# Fitting a minibinder to peptide deformylase

How can a small protein grip a site that mixes oily side chains, charges and exposed backbone? It must cover the nonpolar patches while finding partners for the polar groups it takes out of water. Here the site belongs to cyanobacterial peptide deformylase, and the binder has 63 residues.

Target sequence: MNNFREIVQLGNPVLREKAQPVTNVHLDSIQLLIEELMAALNPSNGVGIAAPQIGESYRVFILASRPTLRYPQAPTMEAIAIIDPQIIAYSEETVKDWEGCLSVPGIRGFVPRHQAIEVKYLDQQGKLHHQEFTGFVARIFQHEYDHLEGKVFLDRVESMLDIVTEQEYQKQFLQQL

Starting binder: MELSEEEKEELRELQEELVSRAIELFRLLINDPGVDPKEIRQQIRGVIEELMANGLDDWFVKI

Computed backbone of the complex, before any changes:
């Protein structure tokens, strides 16, 4: 049985909305949304996914860091729901690196992100967390947080020259080995 | 072209195996000063080429 939600792509108005706060984490509809996001993430080969990407304009995303080819040292974590997040501080240091997005197929951008962030968020049980994220996890968080603000990674590139097709990205990666 | 559910599962397993191997090779390259970097990079290239030959390049992680 396939319960997969379709990933909306750039051009769908929902990706440009400021997502609504969750009124009550314990509502069955919110718990179902989290389950749908988890299910959509698993087959999509991603490390995060935000509710607007499955057509739901709520301030919820999944954070699911694991080692990748670009970040082989990234920590492995269980996928967690991040609800009503706030980024309350940003490091001065930023790092540029390549990002892709399920909602922007076939394209990657070389995107500056803050190296460290301090955040508050509610988990799936409604518990408040206050913590720092750094490196790749901070990049995922900022990428998914942008979806809640109606932004995609293309809004963050500094120049159109920082955008490539997936095919060129992979070709250049192989050439640099 | 439509793949059976068994064929899709076999490709997922292959992808997981190849990606895991490439990540371990990158970790060796980064963390172990005793390895021959040229040899490790060549092994990484081989793994990535096998992913691409099987049509698995769409399985690169996105954020």

All structures and outcomes here are computed predictions, not measurements, and real binding may differ.

The binder's first helix lies against the target loop from Pro67 to Gln73, and its second meets target Phe173, Leu174 and Leu177. Its tail, residues 57 to 63, reaches toward target Val47, Gly100 and His143. Each variant is made from and compared with the baseline, the best design so far.

## 1. Positions 22 and 60

With alanine 22 to glutamine and phenylalanine 60 to leucine, does the binder become less sticky?

Result: Yes, it is predicted to be far less sticky, and the baseline stays.

Originally, binder Ala22 grazes target Leu69 and binder Phe60 rests against target Gln170. The variant cannot be placed reliably, so contacts cannot explain the loss.

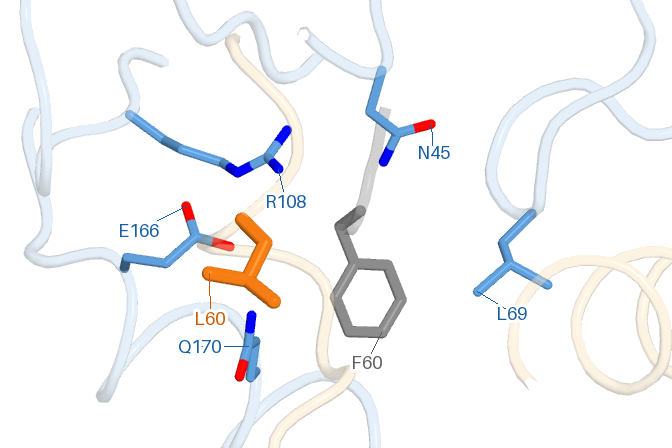
Phenylalanine 60 to leucine, overlaid on the earlier pose, with the old side chain gray, the new one orange and target residues including Asn45 and Gln170 blue. Each close-up shows one of several predicted models, with close polar atoms joined by dashes; the text goes by what most predictions agree on, which may be fewer bonds.

## 2. Positions 62 and 63

Do lysine 62 to tyrosine and isoleucine 63 to tyrosine weaken or strengthen the grip?

Result: They strengthen the predicted grip, and both enter the baseline.

Binder Tyr62 gives up lysine's salt bridge to target Glu166, but removes a positive charge near target Arg108 and lies against that arginine, Cys101 and Leu102. Binder Tyr63 keeps isoleucine's contacts, adding packing with target His143 and a hydrogen bond to the target's Trp98 backbone. Reduced repulsion and fuller packing may both contribute.

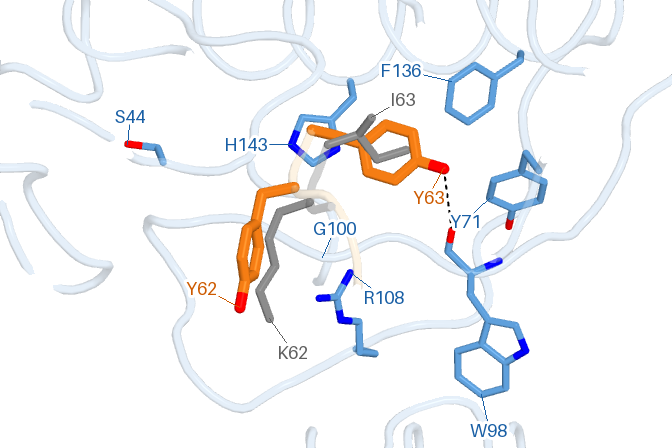
Lysine 62 and isoleucine 63 to tyrosine, with target Trp98, Gly100, Arg108 and His143.

## 3. Position 19

How does valine 19 to isoleucine affect the thermodynamic favourability of binding?

Result: Predicted favourability goes up, and Ile19 is kept.

Both side chains touch target Leu69, and isoleucine's extra carbon plausibly improves the fit. The tail also adjusts: binder Trp59 trades target Leu69 for Phe173, while binder Phe60 gains contact with Leu69.

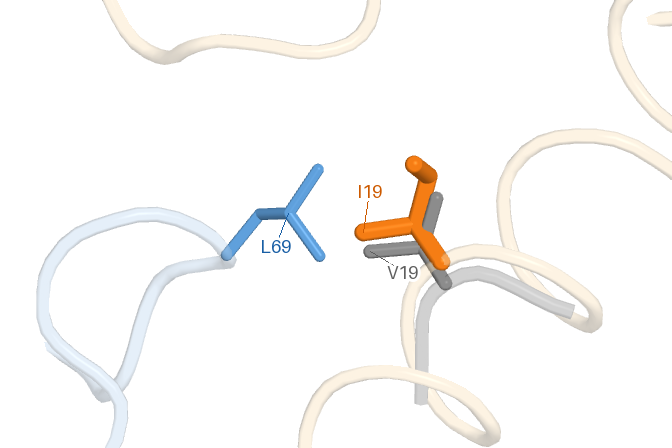
Valine 19 to isoleucine, with target Leu69.

## 4. Positions 26, 30 and 60

Is the binder less sticky with phenylalanine 26 to tryptophan, isoleucine 30 to valine and phenylalanine 60 to valine?

Result: Yes, its modelled stickiness drops sharply, and none is kept.

Binder Phe60 spans target Leu69, Arg70, Tyr169, Gln170 and Phe173 in the baseline, whereas valine reaches only Gln170. Binder Trp26 loses target Leu69, and binder Val30 loses target Pro72. Packing thins in three places, so the blame cannot be divided.

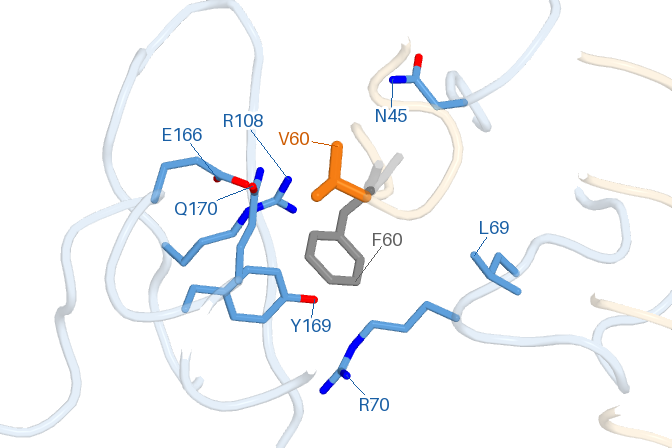
Phenylalanine 60 to valine, with target Leu69, Arg70, Tyr169 and Gln170.

## 5. Positions 41 and 60

Do arginine 41 to valine and phenylalanine 60 to tyrosine loosen or tighten the grip?

Result: They greatly loosen the computed grip, so the baseline stands.

Binder Val41 settles against target Leu177, which arginine only brushes. Binder Tyr60 keeps the backbone hydrogen bond to target Asn45 but packs only against Gln170. Its added hydroxyl may not fit where phenylalanine sits, although neither mutation is tested alone.

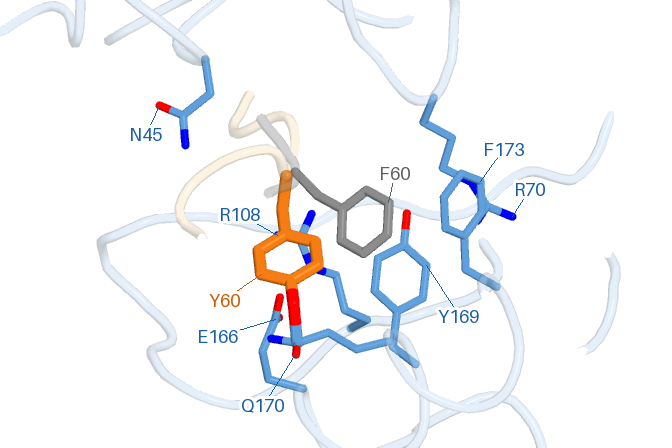
Phenylalanine 60 to tyrosine, with target Asn45, Tyr169, Gln170 and Phe173.

## 6. Positions 48 and 58

What happens to binding favourability with isoleucine 48 to phenylalanine and aspartate 58 to proline?

Result: It is predicted to fall steeply, and both are dropped.

Binder Phe48 adds target Leu69 to its partners, while binder Ile23 loses that contact. Binder Pro58 lacks aspartate's backbone hydrogen bond to target Asn45, and its neighbours Asp57 and Phe60 lose backbone bonds too. Proline, rigid and without an amide hydrogen, may distort the tail, though the larger Phe48 could also be responsible.

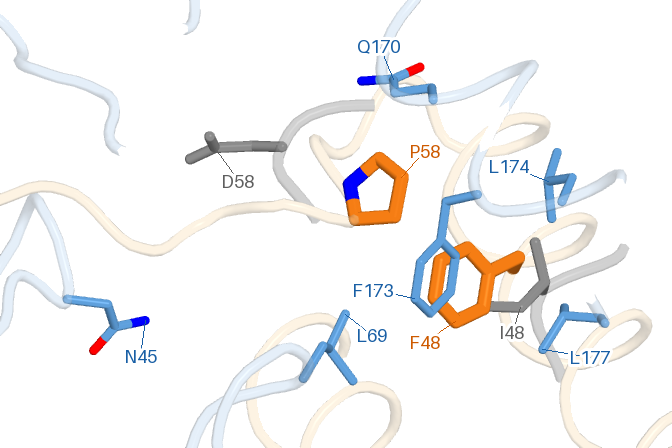
Isoleucine 48 to phenylalanine and aspartate 58 to proline, with target Asn45, Leu69 and Phe173.

## 7. Position 31

Does asparagine 31 to glutamate make the binder less sticky?

Result: No, it is predicted to be about equally sticky, and the baseline keeps asparagine.

Either binder residue forms a hydrogen bond with target Gln73. Both offer an oxygen that can accept such a bond, and the added charge appears to matter little.

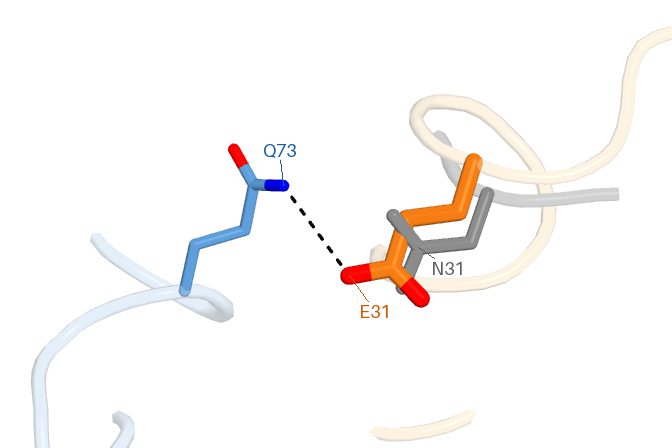
Asparagine 31 to glutamate, with target Gln73.

## 8. Positions 30, 32 and 60

Is the grip weaker or stronger with isoleucine 30 to glutamate, aspartate 32 to serine and phenylalanine 60 to glutamate?

Result: The predicted grip is weaker, and the baseline stays.

Binder Glu30 keeps target Pro72 but loses Gln73, whose hydrogen bond with binder Asn31 also disappears. Binder position 32 has no lasting contact either way. Binder Glu60 exchanges broad ring packing for contact and a hydrogen bond with target Tyr169.

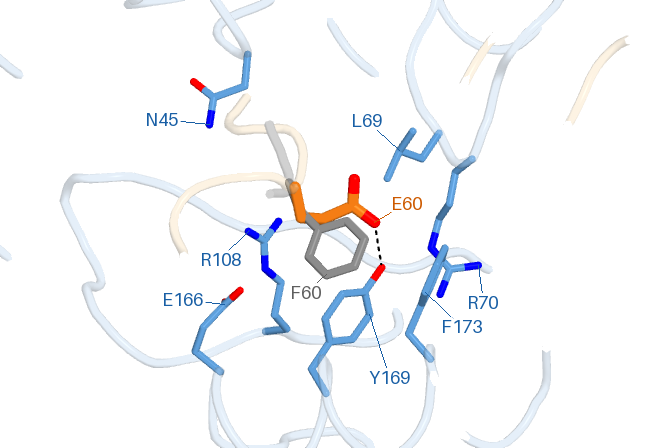
Phenylalanine 60 to glutamate, with target Leu69, Tyr169 and Phe173.

## 9. Positions 24 and 60

How does binding favourability respond to glutamate 24 to phenylalanine and phenylalanine 60 to glutamate?

Result: Computed favourability is essentially unaffected, and neither is adopted.

Binder position 24 makes no persistent contact before or after. Binder Glu60 lies against target Arg70, Arg108 and Tyr169, hydrogen bonding to the tyrosine. A carboxylate suits these neighbours, which may offset the missing ring.

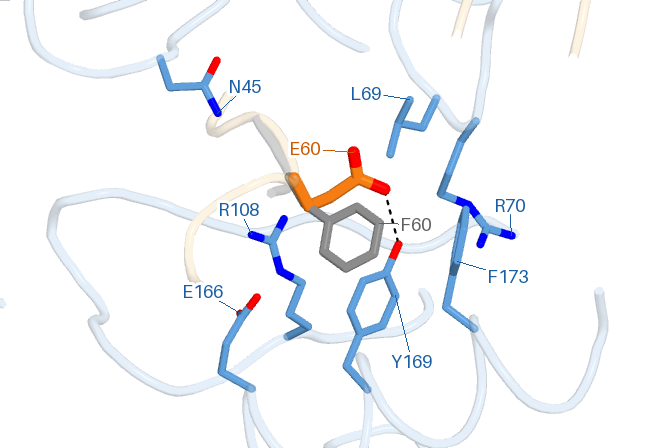
Phenylalanine 60 to glutamate, with target Arg70, Arg108 and Tyr169.

## 10. Positions 47 and 60

Do the binder mutations valine 47 to isoleucine and phenylalanine 60 to glutamate reduce stickiness?

Result: No, expected stickiness is about the same, and the baseline is unchanged.

Neither residue at binder position 47 steadily touches the target. Binder Glu60 again meets target Arg108 and Tyr169, now without the hydrogen bond to tyrosine. Two neutral outcomes with Glu60 suggest that variant 8 suffers from its mutations at 30 or 32.

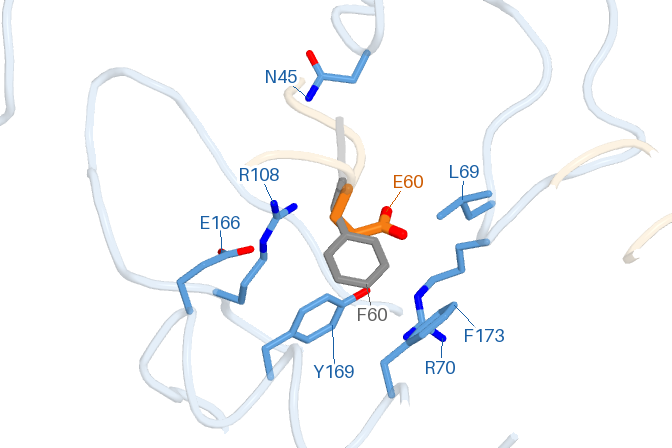
Phenylalanine 60 to glutamate, with target Asn45, Arg108 and Tyr169.

## 11. Positions 61 and 63

Do valine 61 to tryptophan and tyrosine 63 to lysine weaken or strengthen the hold?

Result: They weaken the modelled hold severely, and both are discarded.

Binder Trp61 loses valine's packing with target Val47 and Thr68. Binder Lys63 retains target Val47 and His143 but loses Glu99, Phe136, Arg139, Ile140 and tyrosine's hydrogen bonds. Tryptophan may be too bulky, and lysine may be ill suited to a partly oily pocket already holding an arginine.

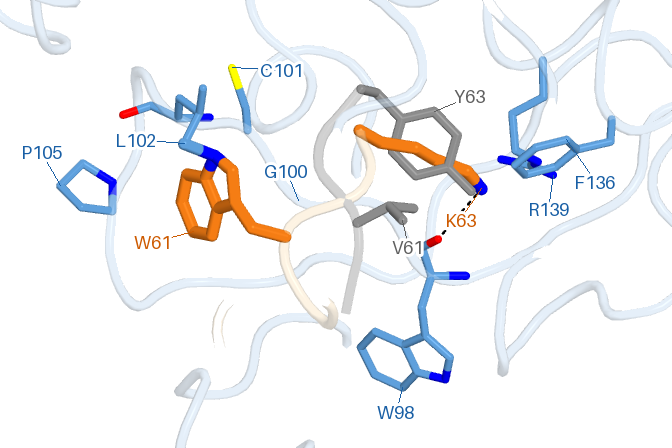
Valine 61 to tryptophan and tyrosine 63 to lysine, with target Trp98, Phe136 and Arg139.

## 12. Positions 59 and 61

How is the favourability of binding affected by tryptophan 59 to histidine and valine 61 to lysine?

Result: It goes far down in the prediction, so the baseline remains.

Binder Trp59 covers target Gln170, Phe173 and Leu174, whereas histidine finds no stable partner. Binder Lys61 leaves target Val47 and Thr68 and merely skims Arg108. Several tail backbone hydrogen bonds vanish too, suggesting that nonpolar packing helps position the backbone.

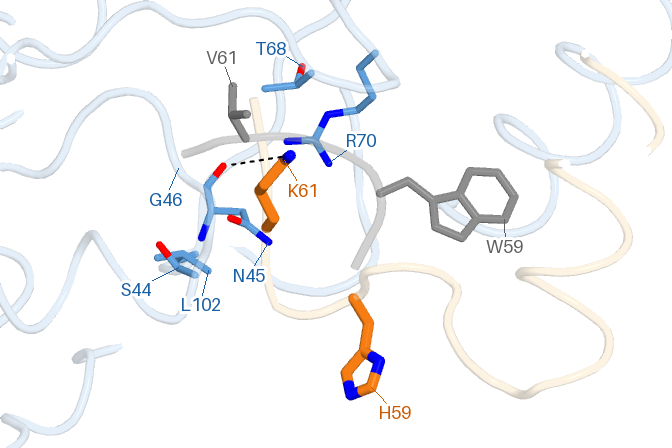
Tryptophan 59 to histidine and valine 61 to lysine, with the old binder overlaid on the new pose near target Asn45, Thr68 and Arg70.

## 13. Positions 26, 31 and 44

With phenylalanine 26 to leucine, asparagine 31 to glutamate and isoleucine 44 to valine, is the binder less sticky?

Result: No, it is predicted to be stickier, and all three join the baseline.

Binder Leu26 keeps target Leu69 and Pro72 but releases Phe173 and Leu177. Binder Glu31 preserves the bond to target Gln73, and binder Val44 still touches target Leu177. These contacts do not readily explain the gain. Since Glu31 alone is neutral, one or both smaller side chains may be responsible.

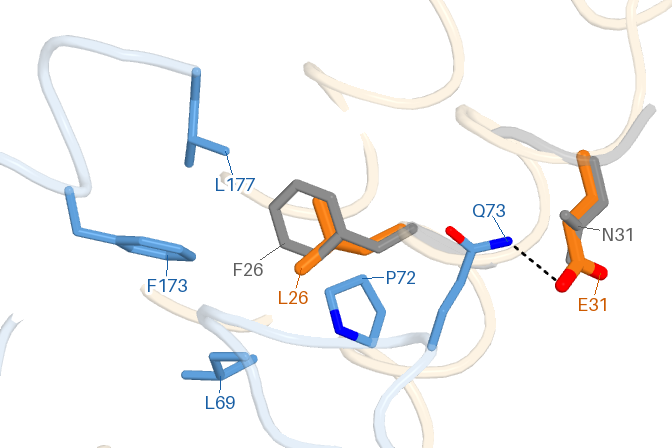
Phenylalanine 26 to leucine and asparagine 31 to glutamate, with target Leu69, Pro72 and Gln73.

## 14. Positions 26, 45 and 48

Do leucine 26 to phenylalanine, arginine 45 to phenylalanine and isoleucine 48 to tryptophan loosen or tighten the grip?

Result: The predicted grip is much looser, and none is retained.

Binder Phe26 regains target Phe173 and Leu177. However, binder Phe45 loses arginine's hydrogen bond to the target's Leu174 backbone, and binder Trp48 loses target Phe173. Larger rings evidently do not guarantee a better fit.

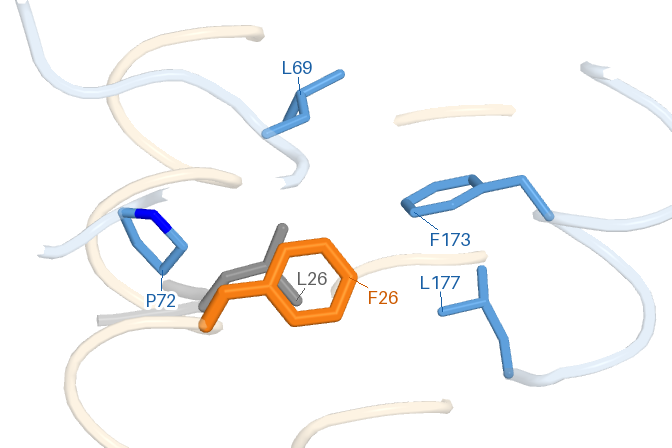
Leucine 26 to phenylalanine, with target Leu69, Pro72, Phe173 and Leu177.

## 15. Positions 26, 27 and 31

What do leucine 26 to valine, arginine 27 to lysine and glutamate 31 to alanine do to binding favourability?

Result: Modelled favourability drops sharply, leaving the baseline in place.

Binder Val26 no longer reaches target Leu69. Binder Lys27 touches target Pro72 without arginine's hydrogen bond to its backbone, and binder Ala31 loses the bond to target Gln73. Three losses along one target loop probably add up.

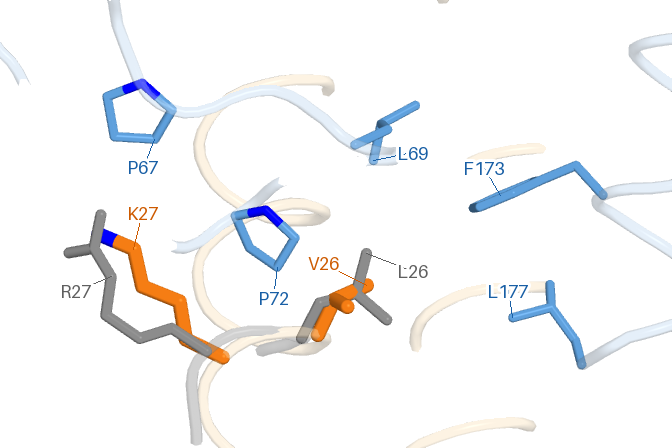
Leucine 26 to valine and arginine 27 to lysine, with target Pro67, Leu69 and Pro72.

## 16. Position 26

Does leucine 26 to serine leave the binder less sticky?

Result: Yes, it is computed to be less sticky, so leucine stays.

Binder Ser26 retains target Pro72 but loses Leu69. This single mutation suggests that a short, polar side chain cannot replace leucine's cover of the oily patch.

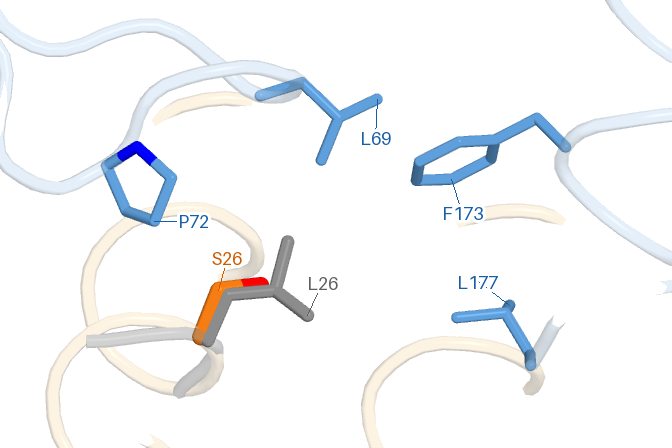
Leucine 26 to serine, with target Leu69 and Pro72.

## 17. Positions 60 and 63

Do phenylalanine 60 to serine and tyrosine 63 to glycine weaken or strengthen the grip?

Result: They weaken the expected grip, and neither is kept.

The binder shifts. Its Ser60 touches target Thr68 in place of phenylalanine's broad patch, and its Gly63 makes backbone hydrogen bonds to target Gly48, Gln53, His143, Glu144 and His147. These bonds apparently do not repay the packing lost with two rings.

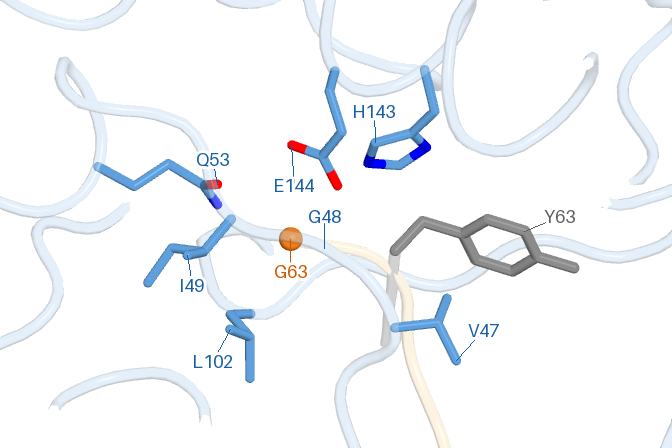
Tyrosine 63 to glycine, with target Gly48, Gln53, His143 and Glu144.

## What this target wants from a binder

The best design is variant 13, with a confidently modelled interface and far better predicted binding than the start. It carries the new residues Ile19, Leu26, Glu31, Val44, Tyr62 and Tyr63.

Final binder: MELSEEEKEELRELQEELISRAIELLRLLIEDPGVDPKEIRQQVRGVIEELMANGLDDWFVYY

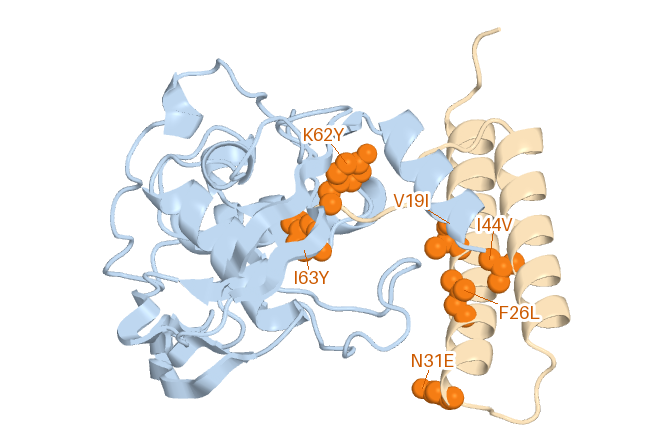
The final complex, with the target pale blue, the binder pale orange and side chains that differ from the start as orange spheres.

In the binder's tail, the predictions favor backbone hydrogen bonds to target Asn45, Val47 and Gly100, supported by a pair of tyrosines: Tyr62 beside target Arg108, and Tyr63 among target Phe136, Ile140 and His143. They also favor keeping the binder's broad Trp59 and compact Val61. Binder position 60 suits phenylalanine and appears to tolerate glutamate. Leucine, valine, tyrosine and serine there occur only in poorer variants, always alongside other mutations.

On the binder's helices, the predictions favor aliphatic side chains: Ile19, Ile23 and Leu26 against target Leu69, and Val44 and Ile48 against the target's Phe173, Leu174 and Leu177 patch. Around these, they favor hydrogen bonds from binder Arg27, Arg45 and either glutamate or asparagine at 31.

The predictions argue against serine at binder position 26. Less certainly, because the mutations come in groups, they also disfavor proline at 58, lysine at 61 or 63, glycine at 63, and large rings at 45, 48 or 61.